# Fitting antibody loops to a PqqD family protein

A surface that mixes oily side chains with acidic ones poses a chemical problem: a binder must cover the nonpolar parts without stripping water from charged and polar groups that then find no partner. The site considered here, on a PqqD family protein from unclassified Elusimicrobiota, has this mixture, spread over a strand and neighbouring helices. The binder is an antibody Fv, numbered sequentially along each chain.

Target sequence: MAGAKQNSGISAAVTWRKTGDEAVILNLETSEYYSLNETGTFIWELLAAGKPAARITEALSAEYGVTADQAAEDLADFLKDLSKLKILSRETAK

Starting heavy and light chains: VH: EVQLVESGGGLVQPGGSLRLSCAASGFDFGIYKMHWVRQAPGKGLEWVSAITALIIVIYYADSVKGRFTISRDNSKNTLYLQMNSLRAEDTAVYYCARNRGRSFFVGSRMGVWGQGTLVTVSS VL: DIQMTQSPSSLSASVGDRVTITCQASQDIDKYLNWYQQKPGKAPKLLIYDATSLETGVPSRFSGSGSGTDFTFTISSLQPEDIATYYCQQDDDSPWTFGQGTKVEIK

Co-folded model of the target and the binder:
């Protein structure tokens, strides 16, 4: 089960599609859909690939030229938004 | 250098409409969550609406749902509030606010504010 | 909606006094509490975020503490330029509600 480490924290009810540099997310449980801009899509693809927060922070820092501390704080805020929207599973599954 | 400038306020009759604009400069507008907050004369602050940036989500206070529409045009660095079916209790100074930003992604901490535009709903 | 209750509604103090304002949330909001200053005729200004963190450029005489439901804002030595109304605001869940405000005056 090589994919077991790819627990992204993303709800099993969520599906998504990338179009160009942006993406659309559909939560089948809530019937809500959301658009992601280019930056949001960048983060989302790393989440969907199961990357841990530390690796996403490194990628953000490298891509956008921000410090690691700034990137970690920004990622935490984005994840909070996703959790409130029920796009992420409960945080206790970390 | 970071600035938010609201416009479009004025006097309108009950049932009327207004569109507020907030022109942004000095920062990368397209990656910030934006808010409208209002303050009735002599009263406290009331959060009205927000639109996020990375994942596009729109929020409204119950008092304005179905009547107000928030939108943004990132190519023009402009936030909008379309206000329909206006009521006397909508009379307020309307502030545009950006989330606090050392970075591209921030919560609902309103770190940059415009000076506001007055909306008066009166017959 | 999460209700935010500030106390007191107004206060008067002398220059140099320690000023304390409290804010109570109707439910646990963890650390997600912000403080704003609004001087007469001006837009609000963020002073403190996440209950205790001082925004850039804000003088060190301002501080915040608390978590959960009970929060405190302190001016260690009141200055004349601190005449303003102070608002708490919860940052945990929409609608991101404000307290009713505390008006601070000199003498």
């Amino acid at each position: 089960m090589a994919g077991a480490k790819q627990n992204s924290g993303i709800s099993a009810a969520v599906t998504w599609r990338k179009t160009g540099d942006e993406a659309v997310i559909l939560n089948l449980e809530t019937s809500e859909y959301y658009s992601l801009n280019e930056t949001g899509t960048f983060i989302w693809e790393l989440l969907a690939a199961g990357k841990p927060a530390a690796r996403i922070t490194e990628a953000l820092s490298a891509e956008y030229g921000v410090t690691a501390d700034q990137a970690a704080e920004d990622l935490a805020d984005f994840l909070k938004d996703l959790s409130k929207l029920k796009i992420l599973s409960r945080e206790t599954a970390k | 250098e970071v600035q938010l400038v609201e416009s479009g306020g004025g006097l309108v009759q009950p049932g009327g409409s207004l569109r507020l604009s907030c022109a942004a400069s000095g920062f990368d507008f397209g990656i910030y969550k934006m808010h409208w907050v209002r303050q009735a004369p002599g009263k406290g602050l009331e959060w009205v609406s927000a639109i996020t940036a990375l994942i596009i989500v729109i929020y409204y206070a119950d008092s304005v749902k179905g009547r107000f529409t928030i939108s943004r045009d990132n190519s023009k660095n402009t936030l909008y509030l379309q206000m329909n079916s206006l009521r006397a209790e909508d009379t307020a100074v309307y502030y545009c606010a950006r989330n606090r930003g050392r970075s591209f992604f921030v919560g609902s901490r309103m770190g940059v504010w415009g000076q506001g535009t007055l909306v008066t709903v009166s017959s | 909606d999460i209700q935010m209750t500030q106390s007191p509604s107004s206060l008067s103090a002398s220059v140099g006094d320690r000023v304390t304002i409290t804010c109570q949330a109707s439910q646990d909001i963890d650390k997600y509490l912000n403080w704003y200053q609004q001087k007469p005729g001006k837009a609000p200004k963020l002073l403190i975020y996440d209950a205790t963190s001082l925004e850039t450029g804000v003088p060190s005489r301002f501080s915040g503490s608390g978590s959960g439901t009970d929060f405190t804002f302190t001016i260690s030595s009141l200055q004349p330029e601190d005449i303003a109304t102070y608002y708490c605001q919860q940052d945990d869940d929409s609608p991101w509600t404000f307290g009713q405000g505390t008006k601070v005056e000199i003498k």

All structures and effects on binding are computed predictions, best treated as informed guesses, and none has been measured. Each trial is compared with the parent sequence, meaning the best design up to that point.

## The helical face and its rim

Trial 1 makes three swaps: K to H at heavy-chain position 33, F to R at heavy-chain position 105, and D to I at light-chain position 92. In the parent, K33 forms a salt bridge with target D81, F105 rests against target T39, I43, L60 and D74, and D92 grazes target K80 and K84. Predicted binding is weaker, and no reliable complex emerges. Losing a salt bridge and putting a charge against nonpolar residues are both plausible costs, but they cannot be separated.

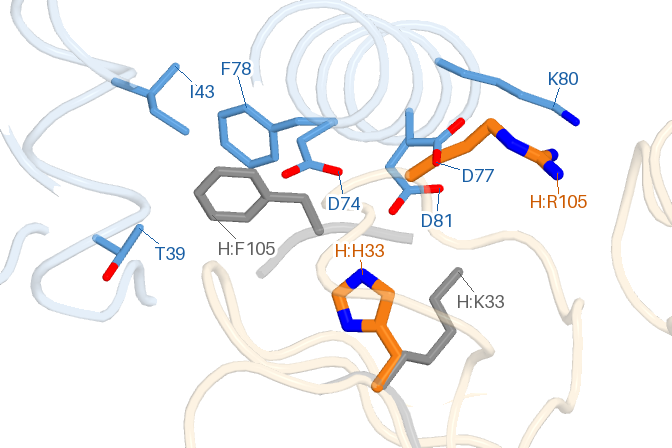
Heavy-chain F to R at position 105 and K to H at position 33 near target T39, I43 and D81, overlaid on the parent pose, with old side chains gray, new ones orange and target residues blue. The close-ups each come from a single predicted structure, whose polar contacts are dashed; the text counts only contacts that most of the models share.

Trial 2 swaps I to Y at heavy-chain position 31, where isoleucine only brushes target T39. This is predicted to weaken binding. The antibody has no dependable placement, so there are no contacts to explain the result.

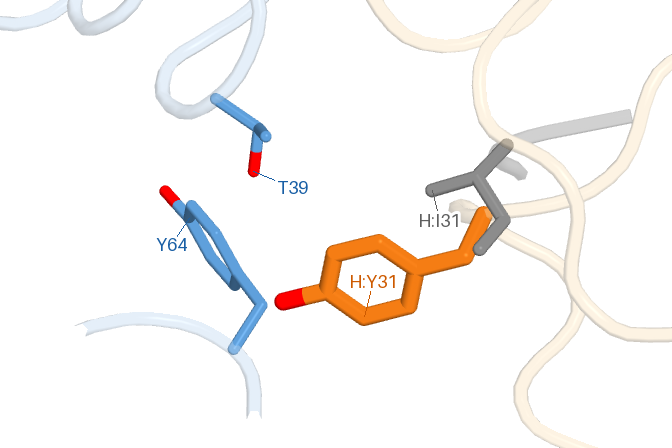
Heavy-chain I to Y at position 31, with target T39 and Y64.

Trial 3 changes the heavy chain from L to Y at position 54, S to Y at position 103, and R to N at position 109. L54 shares a backbone hydrogen bond with target N37 and packs against T39, G40 and F78. S103 hydrogen-bonds to target D74, and R109 pairs with target D77. Predicted binding weakens, and the pose becomes uncertain. Two bulkier side chains may crowd the interface, while asparagine cannot replace arginine's charge.

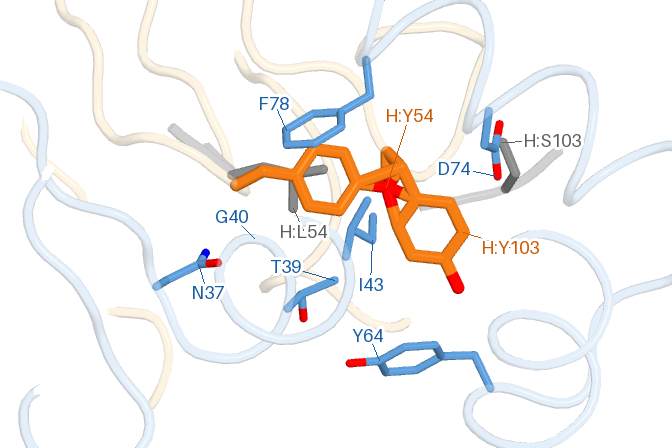
Heavy-chain L to Y at position 54 and S to Y at position 103, with target N37, T39, D74 and F78.

## The strand edge and the adjoining helices

Trial 4 swaps A to R at heavy-chain position 53, whose backbone hydrogen-bonds to target N37. The swap is predicted to weaken binding and yields no trustworthy pose. Arginine has the same backbone groups, so its long, charged side chain probably fits poorly this close to the target.

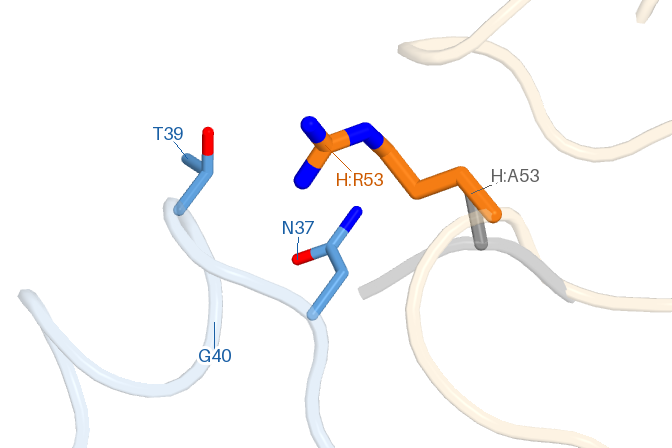
Heavy-chain A to R at position 53, overlaid on the parent pose, with target N37, T39 and G40.

Trial 5 swaps heavy-chain I to T at position 55, I to Y at position 56, and S to N at position 103. I55 nestles among target Y34, L36, F78 and L82. I56 lies against target S35 and bonds to it backbone to backbone, while S103 bonds to target D74. Predicted binding is weaker, again without a settled pose. A smaller, polar threonine seems ill suited to that oily patch, although either companion swap could contribute.

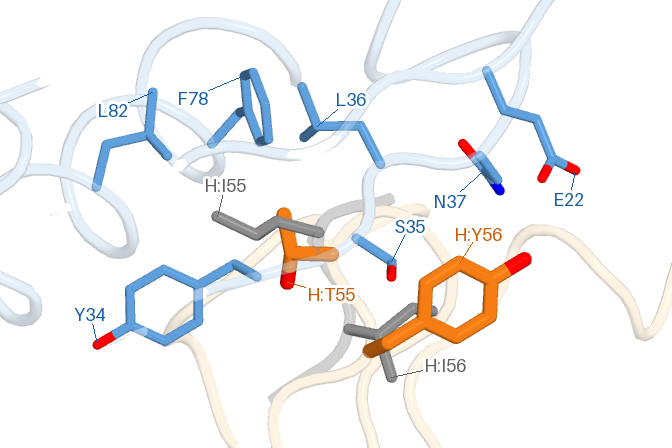
Heavy-chain I to T at position 55 and I to Y at position 56, overlaid on the parent pose, with target Y34, S35, L36 and F78.

Trial 6 swaps F to W at heavy-chain position 105, the ring touching target T39, I43, L60 and D74. Predicted binding is about the same, and the parent sequence stays. Tryptophan lies against target F78 and D81 instead, apparently trading one patch for another of similar value.

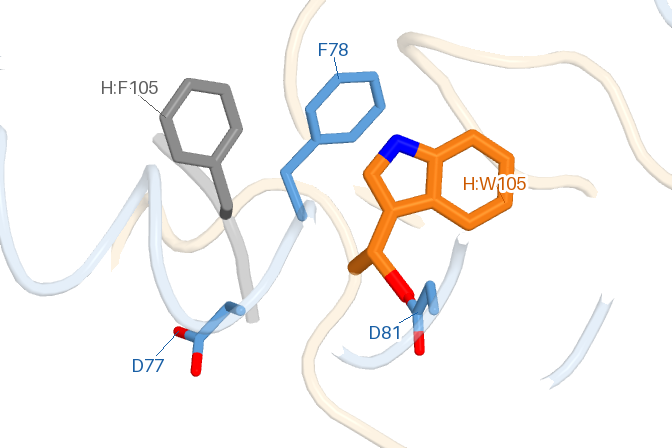
Heavy-chain F to W at position 105, with the parent overlaid on the new pose beside target D77, F78 and D81.

Trial 7 swaps G to S at heavy-chain position 30 and I to V at heavy-chain position 56. The backbone of G30 bonds to target N37, and I56 pairs with and leans on target S35. The combination is predicted to strengthen binding and becomes the parent sequence. Both new residues keep the old contacts, which leaves the gain unexplained. Serine may restrain the loop more than glycine does, while valine retains the branched shape that suits strand pairing.

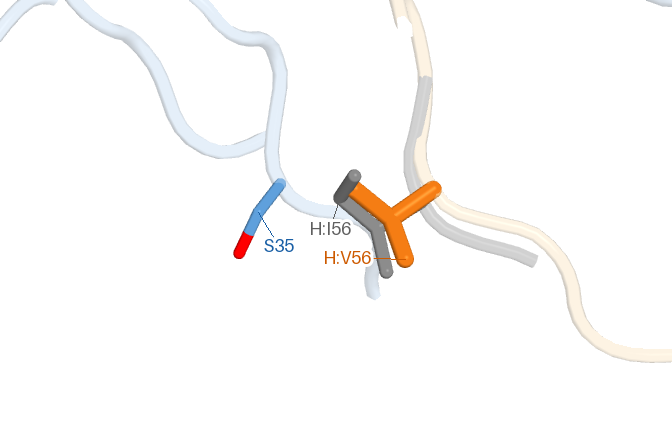
Heavy-chain I to V at position 56, with target S35.

## The first and third heavy-chain loops

Trial 8 tries I to Y at heavy-chain position 31 in this new parent, where isoleucine still just reaches target T39. Predicted binding is weaker. As in trial 2, no convincing pose is available to show why.

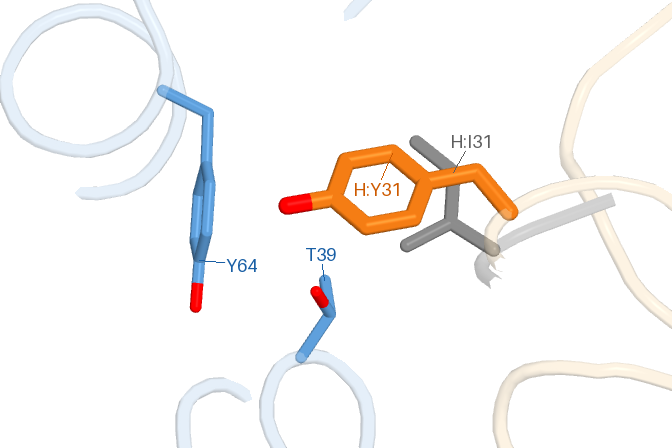
Heavy-chain I to Y at position 31, with target T39 and Y64.

Trial 9 combines heavy-chain D to N at position 28, I to Y at position 31, and F to K at position 104. D28 has no persistent target contact, I31 skims target T39, and F104 now sits against target D74. Predicted binding is stronger, and all three swaps are carried forward.

The antibody shifts on the target. Y31 packs against target Y64, K104 lightly touches target D81, and N28 stays out of steady contact. Heavy-chain I55 gains target L85, and light-chain D50 is no longer close to the like charge of target E73. Removing an acid and adding a base may suit this acidic surface. F104 also touched target Y64 in the starting design, so replacing it may help free that area for a ring at position 31. No single swap can take the credit, but tyrosine's effect evidently depends on its surroundings.

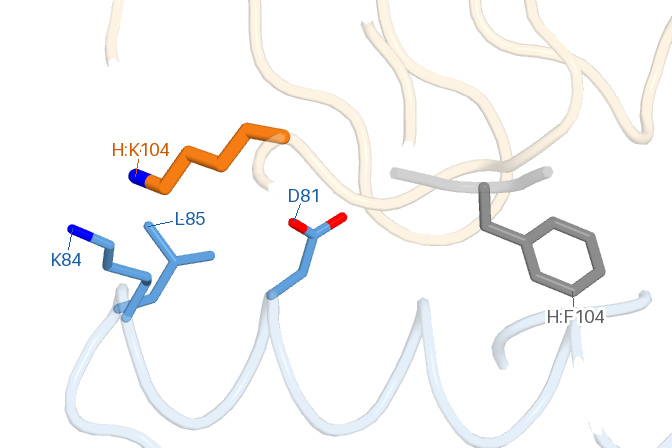
Heavy-chain F to K at position 104, with the parent overlaid on the new pose beside target D81, K84 and L85.

Trial 10 swaps heavy-chain Y to I at position 31, V to I at position 56, and R to Y at position 102. Y31 touches target Y64, V56 pairs with target S35, and R102 forms a salt bridge with target D74. These swaps are predicted to weaken binding. I31 scarcely reaches target T39, and I56 keeps the strand contacts. Y102 packs against target V66 and Q70, and heavy-chain V106 gains target D81. The new packing probably fails to repay the lost ring contact and salt bridge.

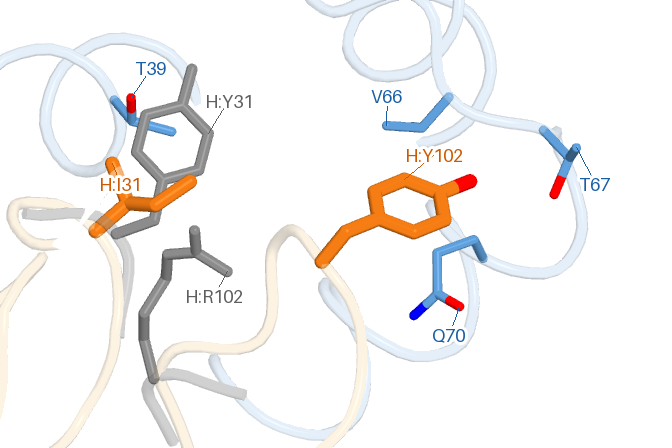
Heavy-chain R to Y at position 102 and Y to I at position 31, with the parent overlaid on the new pose beside target T39, V66 and Q70.

## The second heavy-chain loop and the acidic helix

Trial 11 swaps L to H at heavy-chain position 54, which bonds to the backbone of target N37 and contacts T39, G40 and F78. Predicted binding is much weaker, with no credible pose. A flat, polar ring is probably a poor substitute for leucine in this close-packed spot.

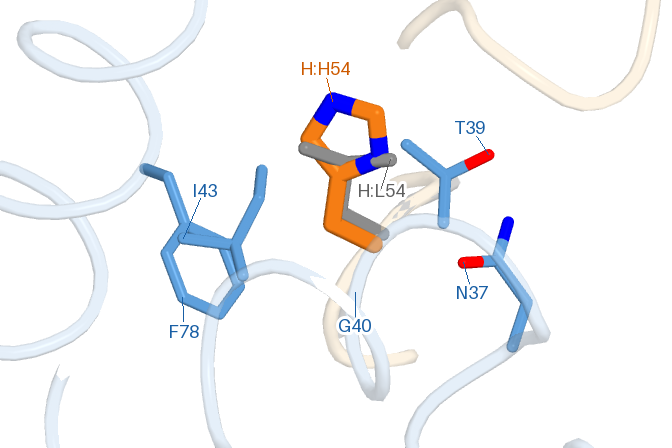
Heavy-chain L to H at position 54, with target N37, T39, G40 and F78.

Trial 12 swaps heavy-chain A to V at position 53 and I to H at position 55. A53 makes its backbone bond to target N37, and I55 packs among target Y34, L36, F78 and L85. Predicted binding weakens sharply, and the complex cannot be placed reliably. The result fits both earlier suggestions, little room at position 53 and a need for nonpolar bulk at position 55, without isolating either.

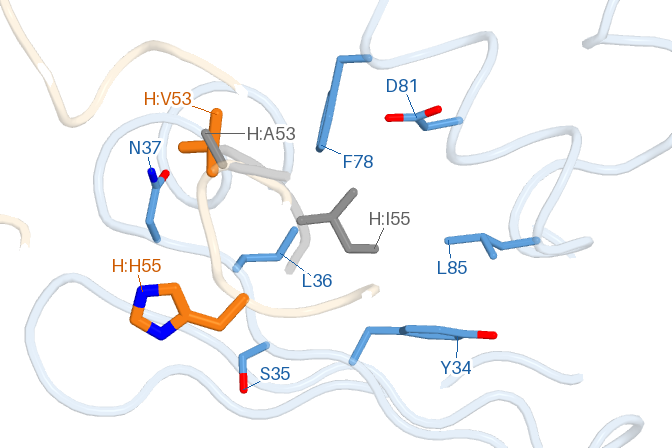
Heavy-chain I to H at position 55 and A to V at position 53, overlaid on the parent pose, with target Y34, L36, N37 and F78.

Trial 13 swaps S to G at heavy-chain position 103, which now makes only glancing contact with target D77 and D81. This is predicted to weaken binding greatly, and the pose is left in doubt. Such light contacts do not explain the loss. Glycine may make the loop too flexible to hold its neighbours in place.

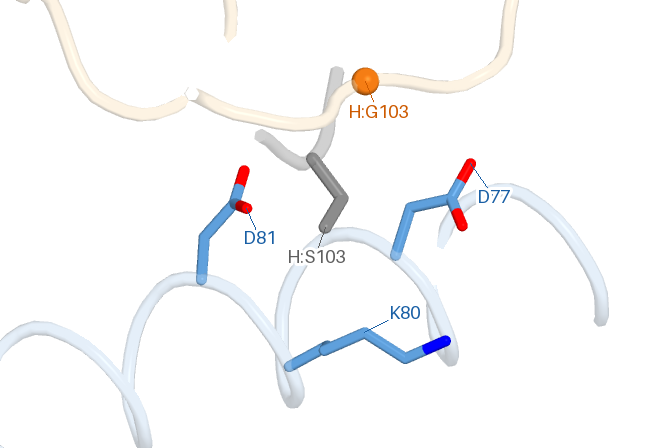
Heavy-chain S to G at position 103, with target D77, K80 and D81.

Trial 14 swaps heavy-chain S to Y at position 103 and V to P at position 106. S103 grazes target D77 and D81, and V106 rests on target D77. Predicted binding is weaker. Y103 makes only marginal contact with target V66, while P106 meets target K80. The changed partners suggest a rearranged loop, in which the large ring gains little.

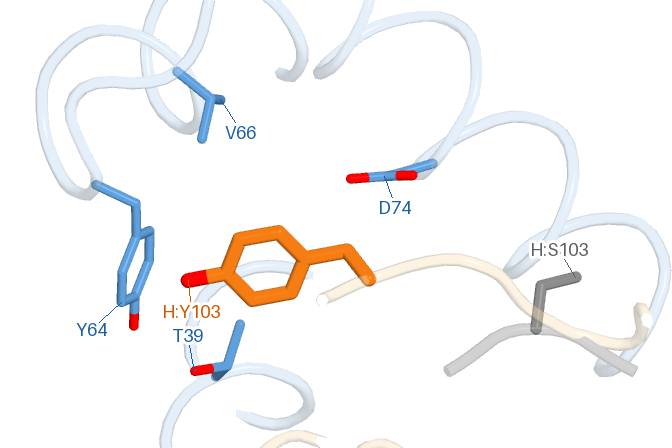
Heavy-chain S to Y at position 103, with the parent overlaid on the new pose beside target Y64, V66 and D74.

## The nonpolar contacts across the site

Trial 15 swaps Y to F at heavy-chain position 31, where tyrosine lies against target Y64. The swap is predicted to strengthen binding and enters the parent sequence. F31 keeps target Y64 and adds T39 and D74. Heavy-chain S30 gains a hydrogen bond to target T39, and I55 gains target D81, though V57 loses target Y34. Only a hydroxyl has been removed, which probably lets the ring settle more closely without burying a polar group.

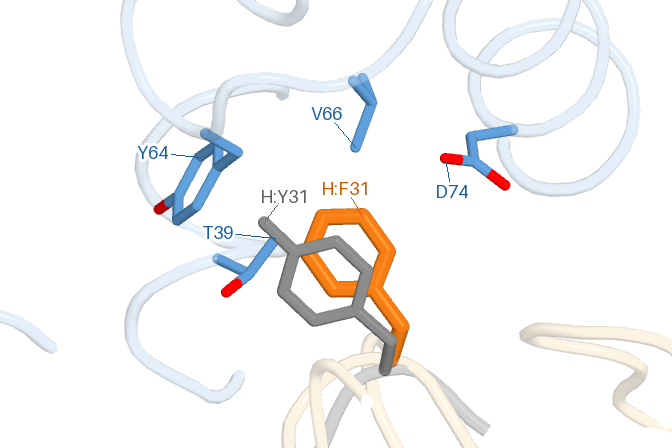
Heavy-chain Y to F at position 31, with target T39, Y64, V66 and D74.

Trial 16 swaps heavy-chain F to I at position 31, I to L at position 55, and V to T at position 56. F31 touches target T39, Y64 and D74. I55 contacts target Y34, L36, F78, D81, L82 and L85, and V56 pairs with and packs against target S35. Predicted binding is far weaker.

The pose shifts, leaving I31 without a steady partner, L55 with only target Y34 and L36, and T56 with just its backbone bond. Heavy-chain S30, R102 and F105 lose their respective contacts with target T39, D74 and L85. In return, heavy-chain V57 regains target Y34, V106 touches target D77, and R109 forms a salt bridge with target E73. Packing thins at all three swapped positions, suggesting that side-chain shape matters as well as hydrophobicity.

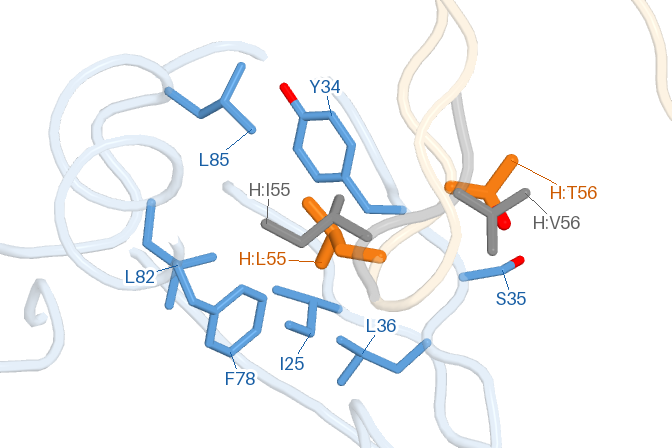
Heavy-chain I to L at position 55 and V to T at position 56, with target Y34, S35, L36 and F78.

Trial 17 swaps F to L at heavy-chain position 105. In the current pose, phenylalanine packs against target D81 and L85, and its backbone bonds to D81. Predicted binding is stronger, so leucine is kept. It preserves those contacts and adds target K84. Heavy-chain V57 recovers target Y34, while I55 gives up target D81 and L82. Leucine may fit this stretch of helix, including lysine's hydrocarbon stem, better than a rigid ring does.

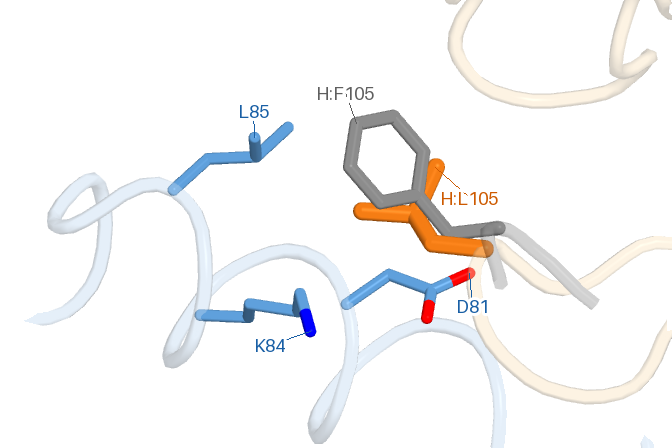
Heavy-chain F to L at position 105, with target D81, K84 and L85.

Trial 18 tests L to H at heavy-chain position 54 in this parent, where leucine still bonds to target N37 and touches T39, G40 and F78. The swap is predicted to weaken binding. This time a pose holds: H54 keeps the backbone pairing and target F78, and adds hydrogen bonds to target N37 and T39. However, packing against T39 and G40 disappears, as does the bond from heavy-chain A53 to target N37. The added hydrogen bonds apparently do not make up for leucine's fit.

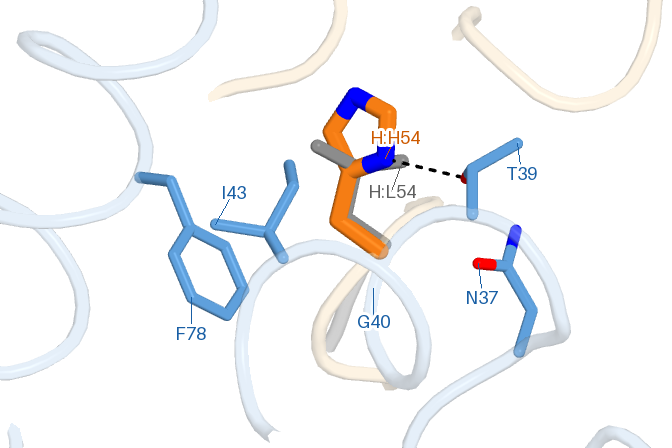
Heavy-chain L to H at position 54, with target N37, T39, G40 and F78.

## The whole interface

The best design is the one from trial 17, with a confidently modelled interface and far stronger predicted binding than the start. Its swaps are all in the heavy chain: D to N at position 28, G to S at position 30, I to F at position 31, I to V at position 56, F to K at position 104, and F to L at position 105.

Final heavy and light chains: VH: EVQLVESGGGLVQPGGSLRLSCAASGFNFSFYKMHWVRQAPGKGLEWVSAITALIVVIYYADSVKGRFTISRDNSKNTLYLQMNSLRAEDTAVYYCARNRGRSKLVGSRMGVWGQGTLVTVSS VL: DIQMTQSPSSLSASVGDRVTITCQASQDIDKYLNWYQQKPGKAPKLLIYDATSLETGVPSRFSGSGSGTDFTFTISSLQPEDIATYYCQQDDDSPWTFGQGTKVEIK

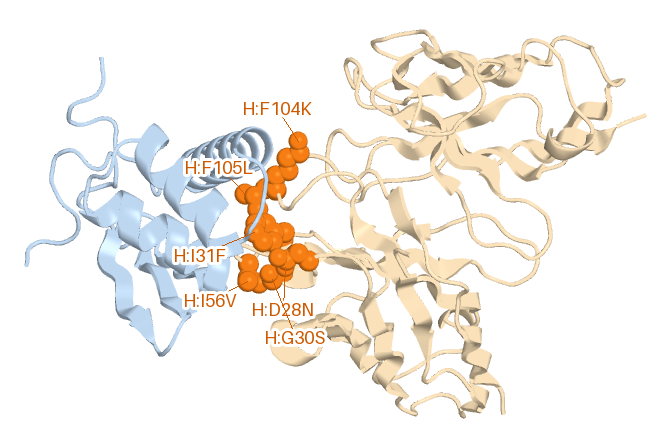
The final complex, with the target pale blue, the binder pale orange and side chains that differ from the start as orange spheres.

The predictions favor an interface carried by the heavy chain. Backbone hydrogen bonds link its S30, A53 and L54 to target N37, and its V56 to target S35. Along this edge they favor a small residue at position 53, leucine at 54 against target T39, G40 and F78, and isoleucine at 55 among target Y34, L36, F78 and L85. Valines at 56 and 57 cover target S35 and Y34.

On the helices, the predictions favor phenylalanine at heavy-chain position 31 against target Y64, and leucine at 105 against target D81, K84 and L85. The aromatic residue at 31 helps only in designs that also carry N28 and K104. Basic side chains appear to suit the acidic surface, with heavy-chain R102 forming a salt bridge to target D74 and K104 lying against target D77.

The predictions argue against polar or bulkier replacements at heavy-chain positions 53 to 55, and against disturbing S103, even though it touches little. The evidence is most direct for arginine at 53, histidine at 54 and glycine at 103, each of which is predicted to weaken binding on its own.